# Editing a minibinder against an actinomycete cyclase family protein

The binder covered a largely hydrophobic surface of a cyclase family protein from Actinomycetes, made of exposed strands and neighbouring loops. Short strands of the 64-residue binder paired with the target's backbone, while its helices lay over the loops.

Target sequence: MDRTADLPAVVVRVTGTGQRGIDAGVLAALQVRGAAVLLHTGDDARFGSPAYAEGAHFLTRAAASWLVSQEAALLGIDAVNIDDIADAERPAHSLLLGAGIPVVEHLTGLGQLPLSGARFTAVPLRIEGLGTIPVRAFARLPG

Starting binder sequence: REIPLGGLIEDPENAPLKAALRAPKPTPEEKAEQKRKIIEAYRKQGVPLPSEVMVDIFVESINQ

Predicted starting complex, target first:
């Protein structure tokens, strides 16, 4: 529980870019140790259409490796998948989960958060018989 | 003040997802039951229910 509770939130805004892959260069100036790194792509605006999955943003292998090396506590994204769904190797999942870093997908509302200063919490909603589960995720704003 | 963010979690310490290539494809009745379980989990824990579109997306994501 406390592994995913009350984490400093670092929001990475990549809305309005034409590049689907979120690469290590976008992240390199950030201090992410112990933080919930939240990728704000804007893809959640396309829920319920093929466009949500087609052309979706994703985290590159290099960026996932960098986040592991910097000891991010959690990775979140407001998109269908942290990997490119066409990539059967799922490198971002493999690197992050293999390093013990939880992944939260299908986030919404990241535009309401400041780039830093908010606190992120995810509380799983346990459901009998399901291995991947909904989470009650929320952020508490500074002040 | 809390801003709700939604989401599905894959946690390496909680029952990680097996490769979906060998999982049986769920029937429409099984999907409907998953949807009901998701909705009930929100209600029982007092958490605002996300949109029906988001719940349907969660059901598809769980079965991948």
């Amino acid at each position: 529980m406390d592994r995913t509770a009350d984490l400093p939130a670092v929001v990475v805004r990549v809305t309005g870019t034409g590049q689907r892959g979120i690469d290590a260069g976008v992240l390199a100036a950030l201090q992410v140790r112990g933080a919930a790194v939240l990728l704000h792509t804007g893809d959640d605006a396309r829920f319920g259409s093929p466009a949500y999955a087609e052309g979706a943003h994703f985290l590159t292998r290099a960026a996932a490796s960098w986040l592991v090396s910097q000891e991010a506590a959690l990775l979140g994204i407001d998109a269908v998948n942290i990997d490119d769904i066409a990539d059967a190797e799922r490198p971002a999942h493999s690197l992050l989960l293999g390093a013990g870093i939880p992944v939260v997908e299908h986030l919404t509302g990241l535009g309401q958060l400041p780039l830093s200063g908010a606190r992120f919490t995810a509380v799983p909603l346990r459901i009998e018989g399901l291995g991947t589960i909904p989470v009650r995720a929320f952020a508490r704003l500074p002040g | 003040r809390e801003i709700p963010l939604g989401g599905l979690i894959e946690d390496p310490e909680n029952a990680p997802l097996k490769a979906a290539l060998r999982a049986p494809k769920p029937t429409p009745e099984e999907k409907a039951e998953q949807k009901r379980k998701i909705i009930e989990a929100y209600r029982k824990q007092g958490v605002p229910l996300p949109s029906e579109v988001m719940v349907d997306i969660f059901v598809e994501s769980i079965n991948q």

All structures and binding effects described here were computed, not measured. Each trial was made on, and compared with, the best design so far, called the parent.

## Trial 1: Y42L/M54T

Y42L/M54T reduced predicted binding. In the parent, Tyr42 of the binder's second helix rested against target Leu125 and Pro134, and Met54 of the third helix against target Phe47. The variant could not be placed reliably. Both edits shrank side chains that covered hydrophobic surface, but their effects could not be separated.

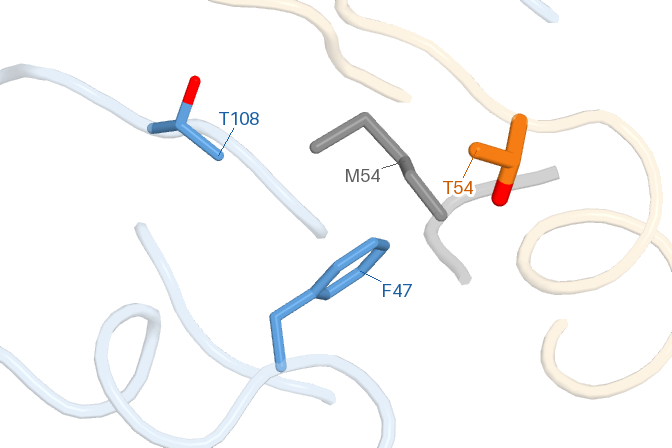
M54T near target Phe47 and Thr108, with the old side chain gray, the new one orange and target residues blue, as in all close-ups. Each close-up shows one of several predicted models, with close polar atoms joined by dashes; the discussion ignores those that don't recur across predictions.

## Trial 2: E2S

E2S left predicted binding unchanged. Glu2, in the binder's first strand, had formed a salt bridge with target Arg136 and leaned on Phe138. Serine only grazed Phe138, Ala139 and Arg140. The salt bridge was apparently dispensable, although new contacts from binder Ile9 and Leu17 may have compensated. The parent was kept.

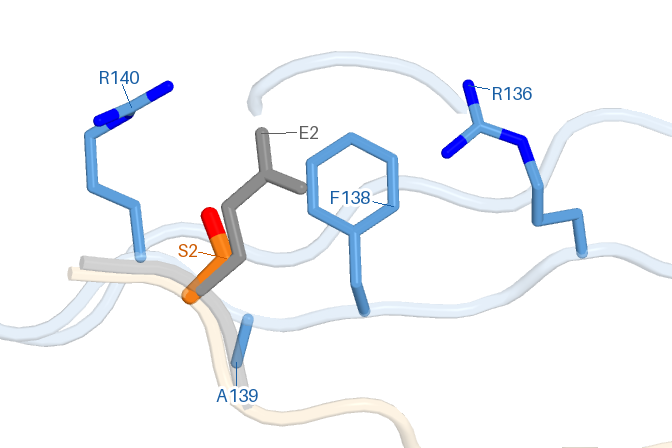
E2S with target Arg136, Phe138, Ala139 and Arg140.

## Trial 3: G7H/F58Y

The G7H/F58Y variant was predicted to bind more weakly. Binder Gly7, just before the second strand, had made a backbone hydrogen bond with target Val135, while Phe58 in the third helix lay against target His106 and Pro134. No dependable pose emerged. Histidine may have crowded the space around glycine, but this pair alone could not show which edit was responsible.

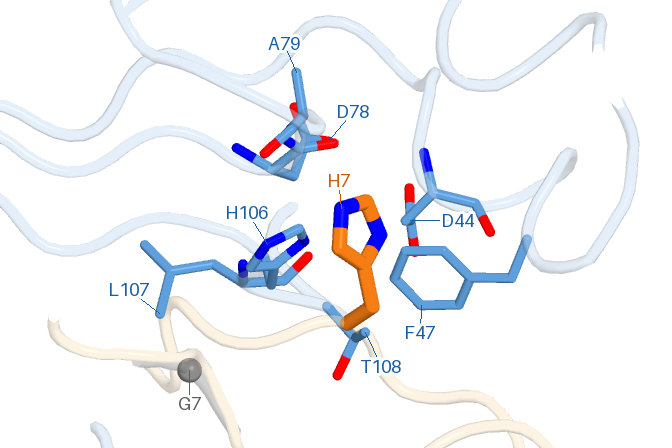
G7H overlaid on the parent's pose, near target Phe47, His106, Leu107 and Thr108.

## Trial 4: I57Q

With I57Q, computed binding went up. Ile57 in the binder's third helix had touched target Phe47, Tyr52 and His106, and glutamine kept Phe47 and His106. A flexible, polar side chain may suit this partly polar group of rings, though no new hydrogen bond appeared to explain the gain. This variant became the parent.

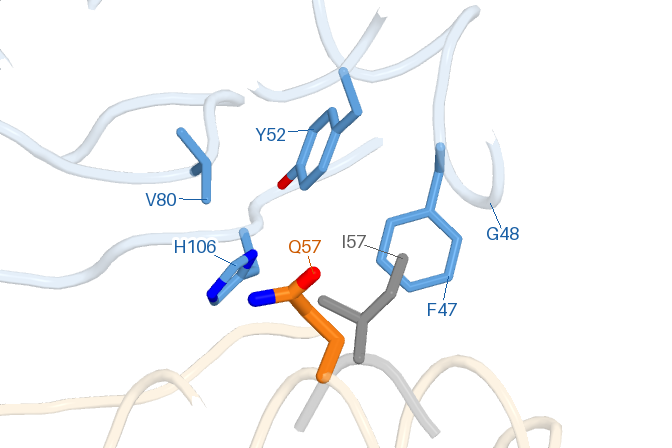
I57Q among target Phe47, Gly48, Tyr52, Val80 and His106.

## Trial 5: Q45E

Q45E was predicted to impair binding. At this position in the binder's second helix, glutamine and glutamate both lay against target Leu125. The edit added a negative charge with little change of shape, and the contacts did not account for the loss.

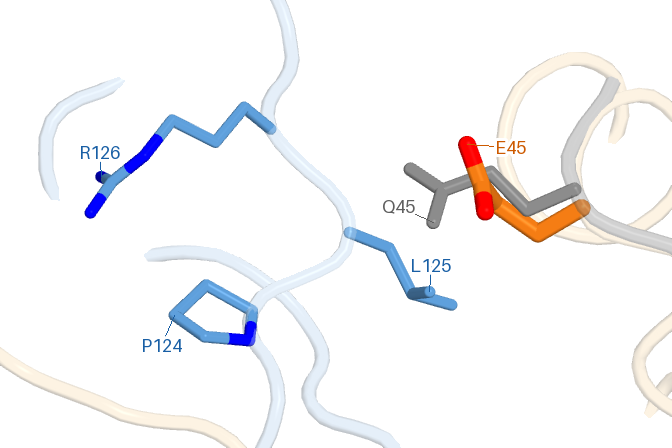
Q45E beside target Pro124, Leu125 and Arg126.

## Trial 6: Q57F

The modelled interface deteriorated with Q57F. Binder Gln57 had fitted against target Phe47 and His106, whereas the phenylalanine variant had no trustworthy placement. Aromatic neighbours might seem to invite another ring, but it was probably too bulky or rigid for a site that accepted isoleucine and glutamine.

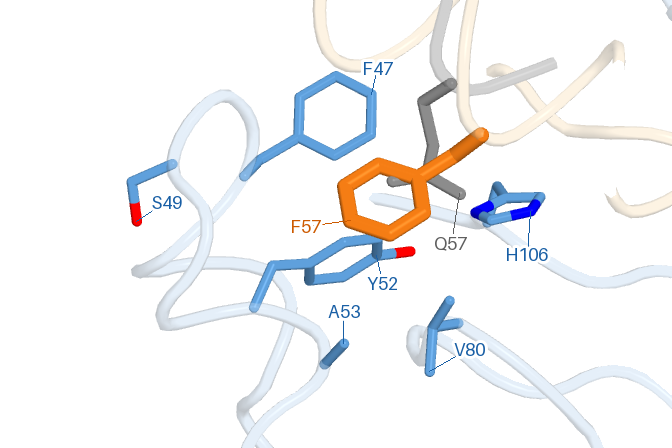
Q57F near target Phe47, Tyr52, Val80 and His106.

## Trial 7: P4R/Q45E

Computed binding went down with P4R/Q45E. Arginine, like the proline it replaced in the binder's first strand, only brushed target Thr108, Ala137 and Phe138. Glu45 stayed against target Leu125, and binder Leu5 lost contact with target Ala139. On this parent, adding Arg4 did not rescue Q45E.

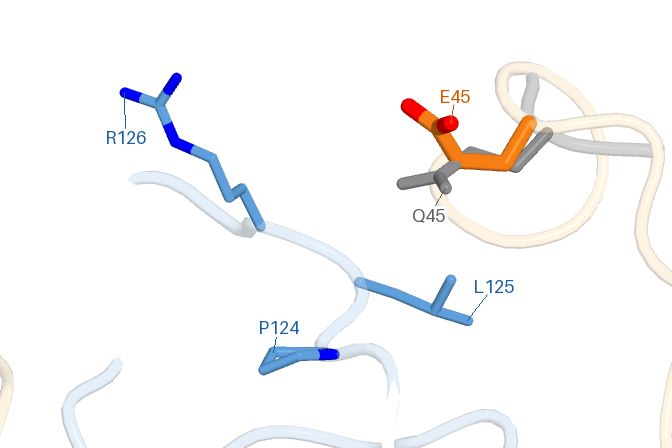
The Q45E edit of this pair, with target Pro124, Leu125 and Arg126.

## Trial 8: P24R

P24R improved predicted binding. Neither side chain at this binder loop position touched the target consistently. Elsewhere, binder Asn14 gained contact with target Gly131, and Leu17 with Gly129 and Leu130, while Glu13 left target Arg3 and Ile38 left target Ile127. Removing the rigid proline may have let the first helix settle against the target loop. The edit was carried forward.

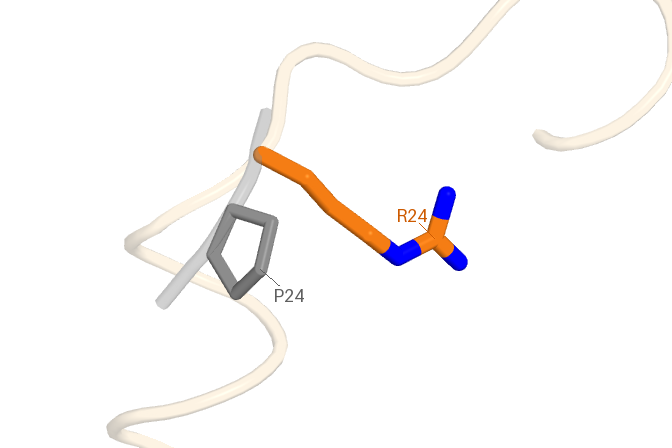
P24R, with no target residue close enough to be drawn.

## Trial 9: L8M/E13T

Predicted binding held steady with L8M/E13T. In the binder's second strand, Met8 reproduced leucine's backbone hydrogen bond with target Glu105 and its contacts with His106, Thr132, Ile133 and Pro134, as suited a similarly sized hydrophobic residue. Position 13, in the first helix, had no lasting target contact before or after. Neither edit was retained.

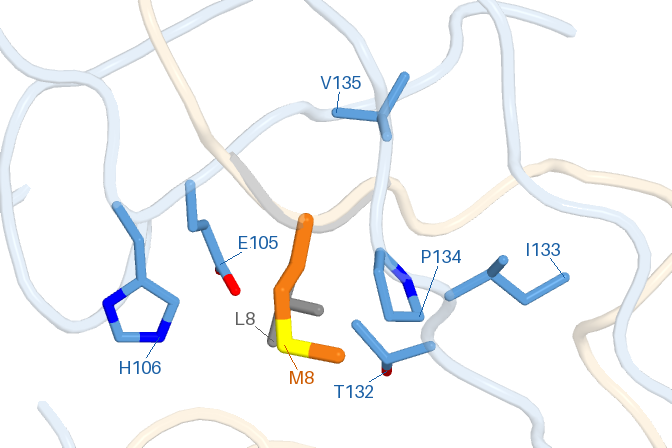
L8M with target Glu105, His106 and Thr132 to Val135.

## Trial 10: Y42L

Y42L alone was predicted to bind far more weakly. Binder Tyr42 had spanned target Leu125 and Pro134, but leucine reached only Leu125. Nearby, binder Gln45 lost its contact with target Arg126, including a hydrogen bond to that residue's backbone. The long aromatic side chain probably braced the second helix, a role that could also explain trial 1.

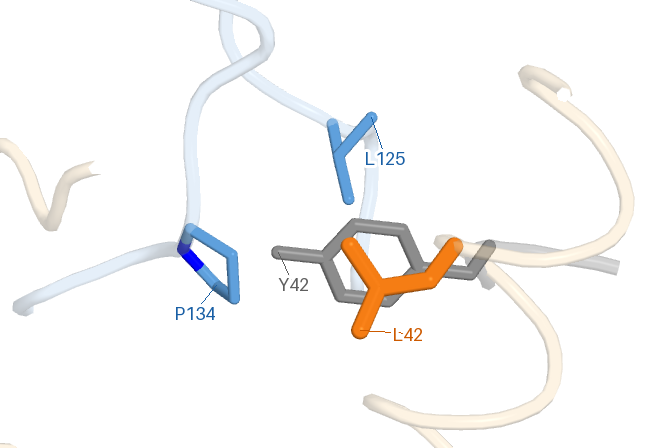
Y42L with target Leu125 and Pro134.

## Trial 11: G7V/L17M

G7V/L17M sharply reduced predicted binding. In the parent, binder Gly7 paired with target Val135, and Leu17 in the first helix covered target Gly129, Leu130 and Gly131. The variant's position on the target was uncertain. Together with trial 3, this suggested little room for a side chain at position 7, although neither trial changed glycine alone.

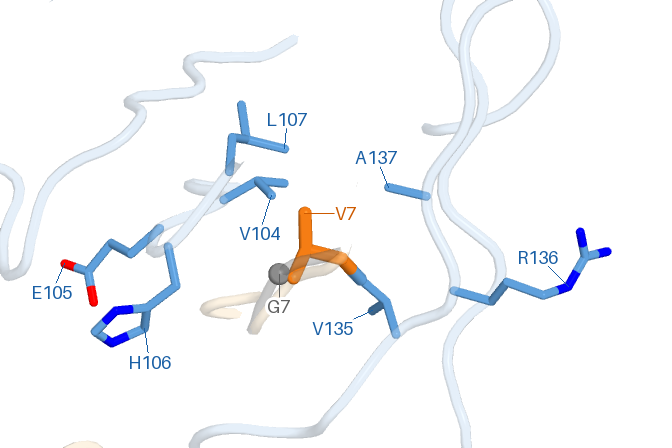
G7V near target Val104 to Leu107 and Val135 to Ala137.

## Trial 12: E13D

E13D made no appreciable difference to computed binding. Binder Glu13 had no stable partner, whereas the shorter aspartate formed a salt bridge with target Arg3. Exposed ion pairs compete with water and often contribute little, which may have applied here. The parent stayed in place.

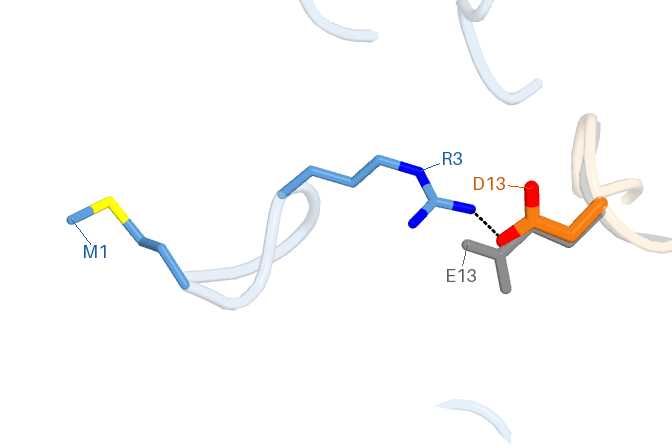
E13D near target Met1 and Arg3.

## Trial 13: R1Y/R22H

The modelled interface deteriorated greatly with R1Y/R22H. The binder's terminal Arg1 had made a backbone hydrogen bond with target Leu141, and Arg22 in the first helix lay against target Arg90 despite their like charges. Replacing both flexible arginines with rings gave no credible pose, so any benefit of easing that repulsion was hidden and the cause remained unclear.

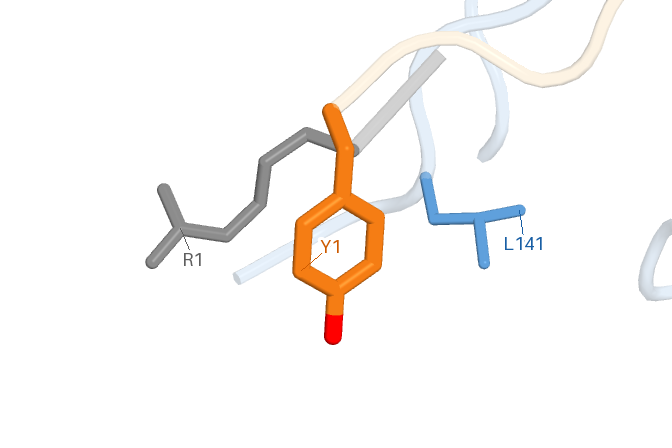
R1Y beside target Leu141.

## Trial 14: P4R/Q45E

Repeated on the parent containing Arg24, P4R/Q45E was predicted to improve binding. Binder Arg4 again only skimmed target Thr108, Ala137 and Phe138. Glu45 kept glutamine's contact with target Leu125 and its hydrogen bond to the Arg126 backbone, a bond absent in trials 5 and 7. The altered setting may have suited glutamate better, but the contacts did not clearly explain the reversal. Both edits were kept.

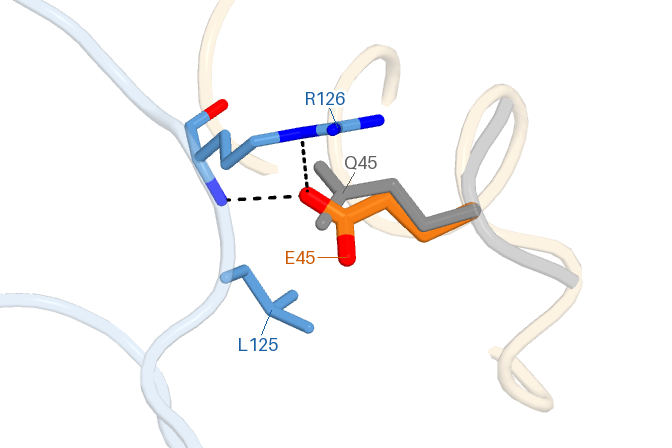
The Q45E edit with target Leu125 and Arg126.

## Trial 15: R1Q/G6F

The R1Q/G6F variant was predicted to bind more tightly. Binder Gln1 preserved the backbone hydrogen bond with target Leu141. In the loop between the binder's strands, Gly6 had made only glancing contact, but Phe6 took over backbone hydrogen bonding to target Thr108 from Leu5. Binder Glu10 and Lys18 also gained contact with target Thr132. Phenylalanine may have restrained the loop, though neither edit was tested alone. The pair entered the parent.

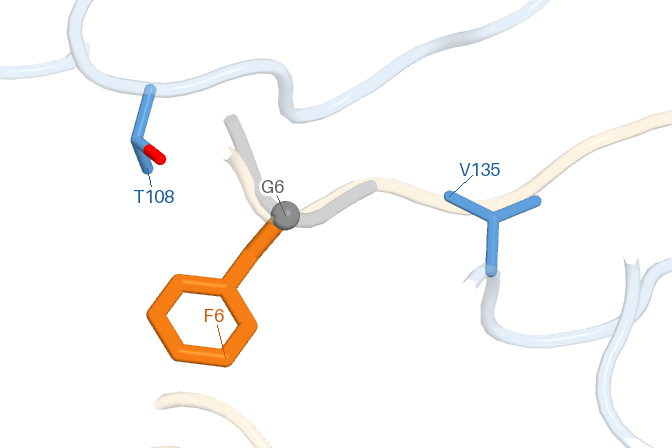
G6F with target Thr108 and Val135.

## Trial 16: R4K

Predicted binding was unchanged by R4K. Lysine preserved the positive charge and, like binder Arg4, scarcely met target Ala137 and Phe138. With so little contact, the exact side chain probably mattered little. Arginine remained.

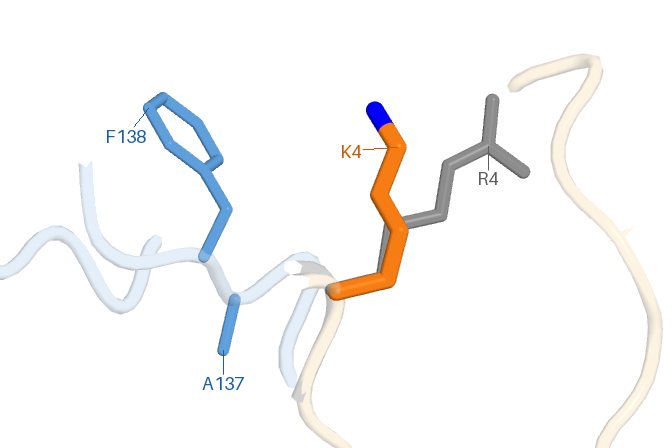
R4K near target Ala137 and Phe138.

## Trial 17: F58Y

F58Y by itself raised computed binding and was retained. Binder Tyr58 kept phenylalanine's contacts with target His106 and Pro134, with no target hydrogen bond evident for its hydroxyl. Binder Leu5 regained its hydrogen bonding to target Thr108 and its contact with Leu110, while Phe6 lost some of its bonding to Thr108. The benefit may therefore have been indirect. It also pointed to G7H as the likelier problem in trial 3, although the parents differed.

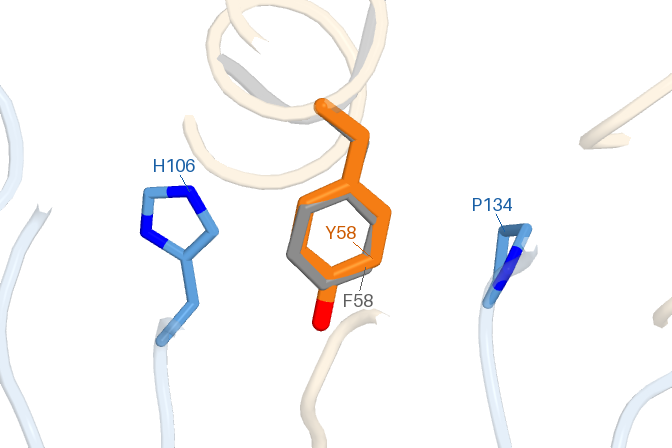
F58Y with target His106 and Pro134.

## The resulting design

The best design carried R1Q/P4R/G6F/P24R/Q45E/I57Q/F58Y. It was predicted to bind far more tightly than the starting binder, with a confidently modelled interface.

Final binder sequence: QEIRLFGLIEDPENAPLKAALRARKPTPEEKAEQKRKIIEAYRKEGVPLPSEVMVDQYVESINQ

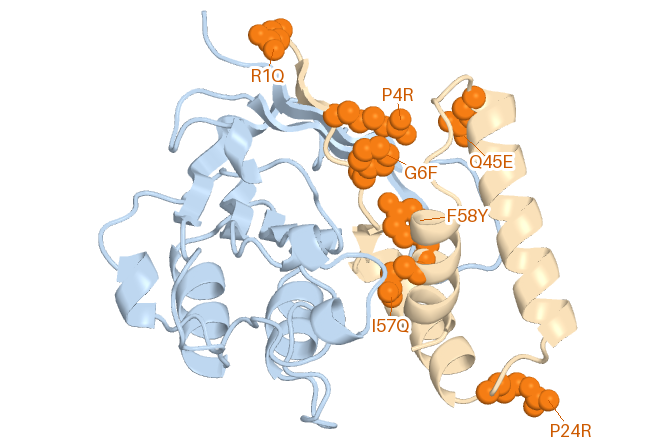
The final complex, with the target pale blue, the binder pale orange and side chains that differ from the start as orange spheres.

## What this target wants from a binder

The predictions favor an extended binder segment whose backbone pairs with target Val103, Glu105, Thr108, Ile133, Val135, Ala137, Ala139 and Leu141. Hydrophobic side chains at binder positions 3, 5, 8 and 9 accompanied that pairing throughout, though only position 8 was varied, accepting leucine or methionine. Glycine appears the safest choice at position 7, while position 6 accommodated phenylalanine.

On the binder's helices, the models favor Tyr42 across target Leu125 and Pro134, Tyr58 against His106 and Pro134, and flexible, polar Gln57 beside Phe47 and His106. Leu17 covers the target loop around Leu130, a contact gained when arginine replaced proline at position 24. Glu45 was favored only alongside Arg4 and Arg24.

The predictions argue against shortening Tyr42 to leucine, placing a bulky ring at position 57, adding a side chain at position 7, or introducing rings at positions 1 and 22 together. Peripheral salt bridges to target Arg3 and Arg136 made little computed difference, suggesting that backbone pairing and close side-chain fit deserve priority.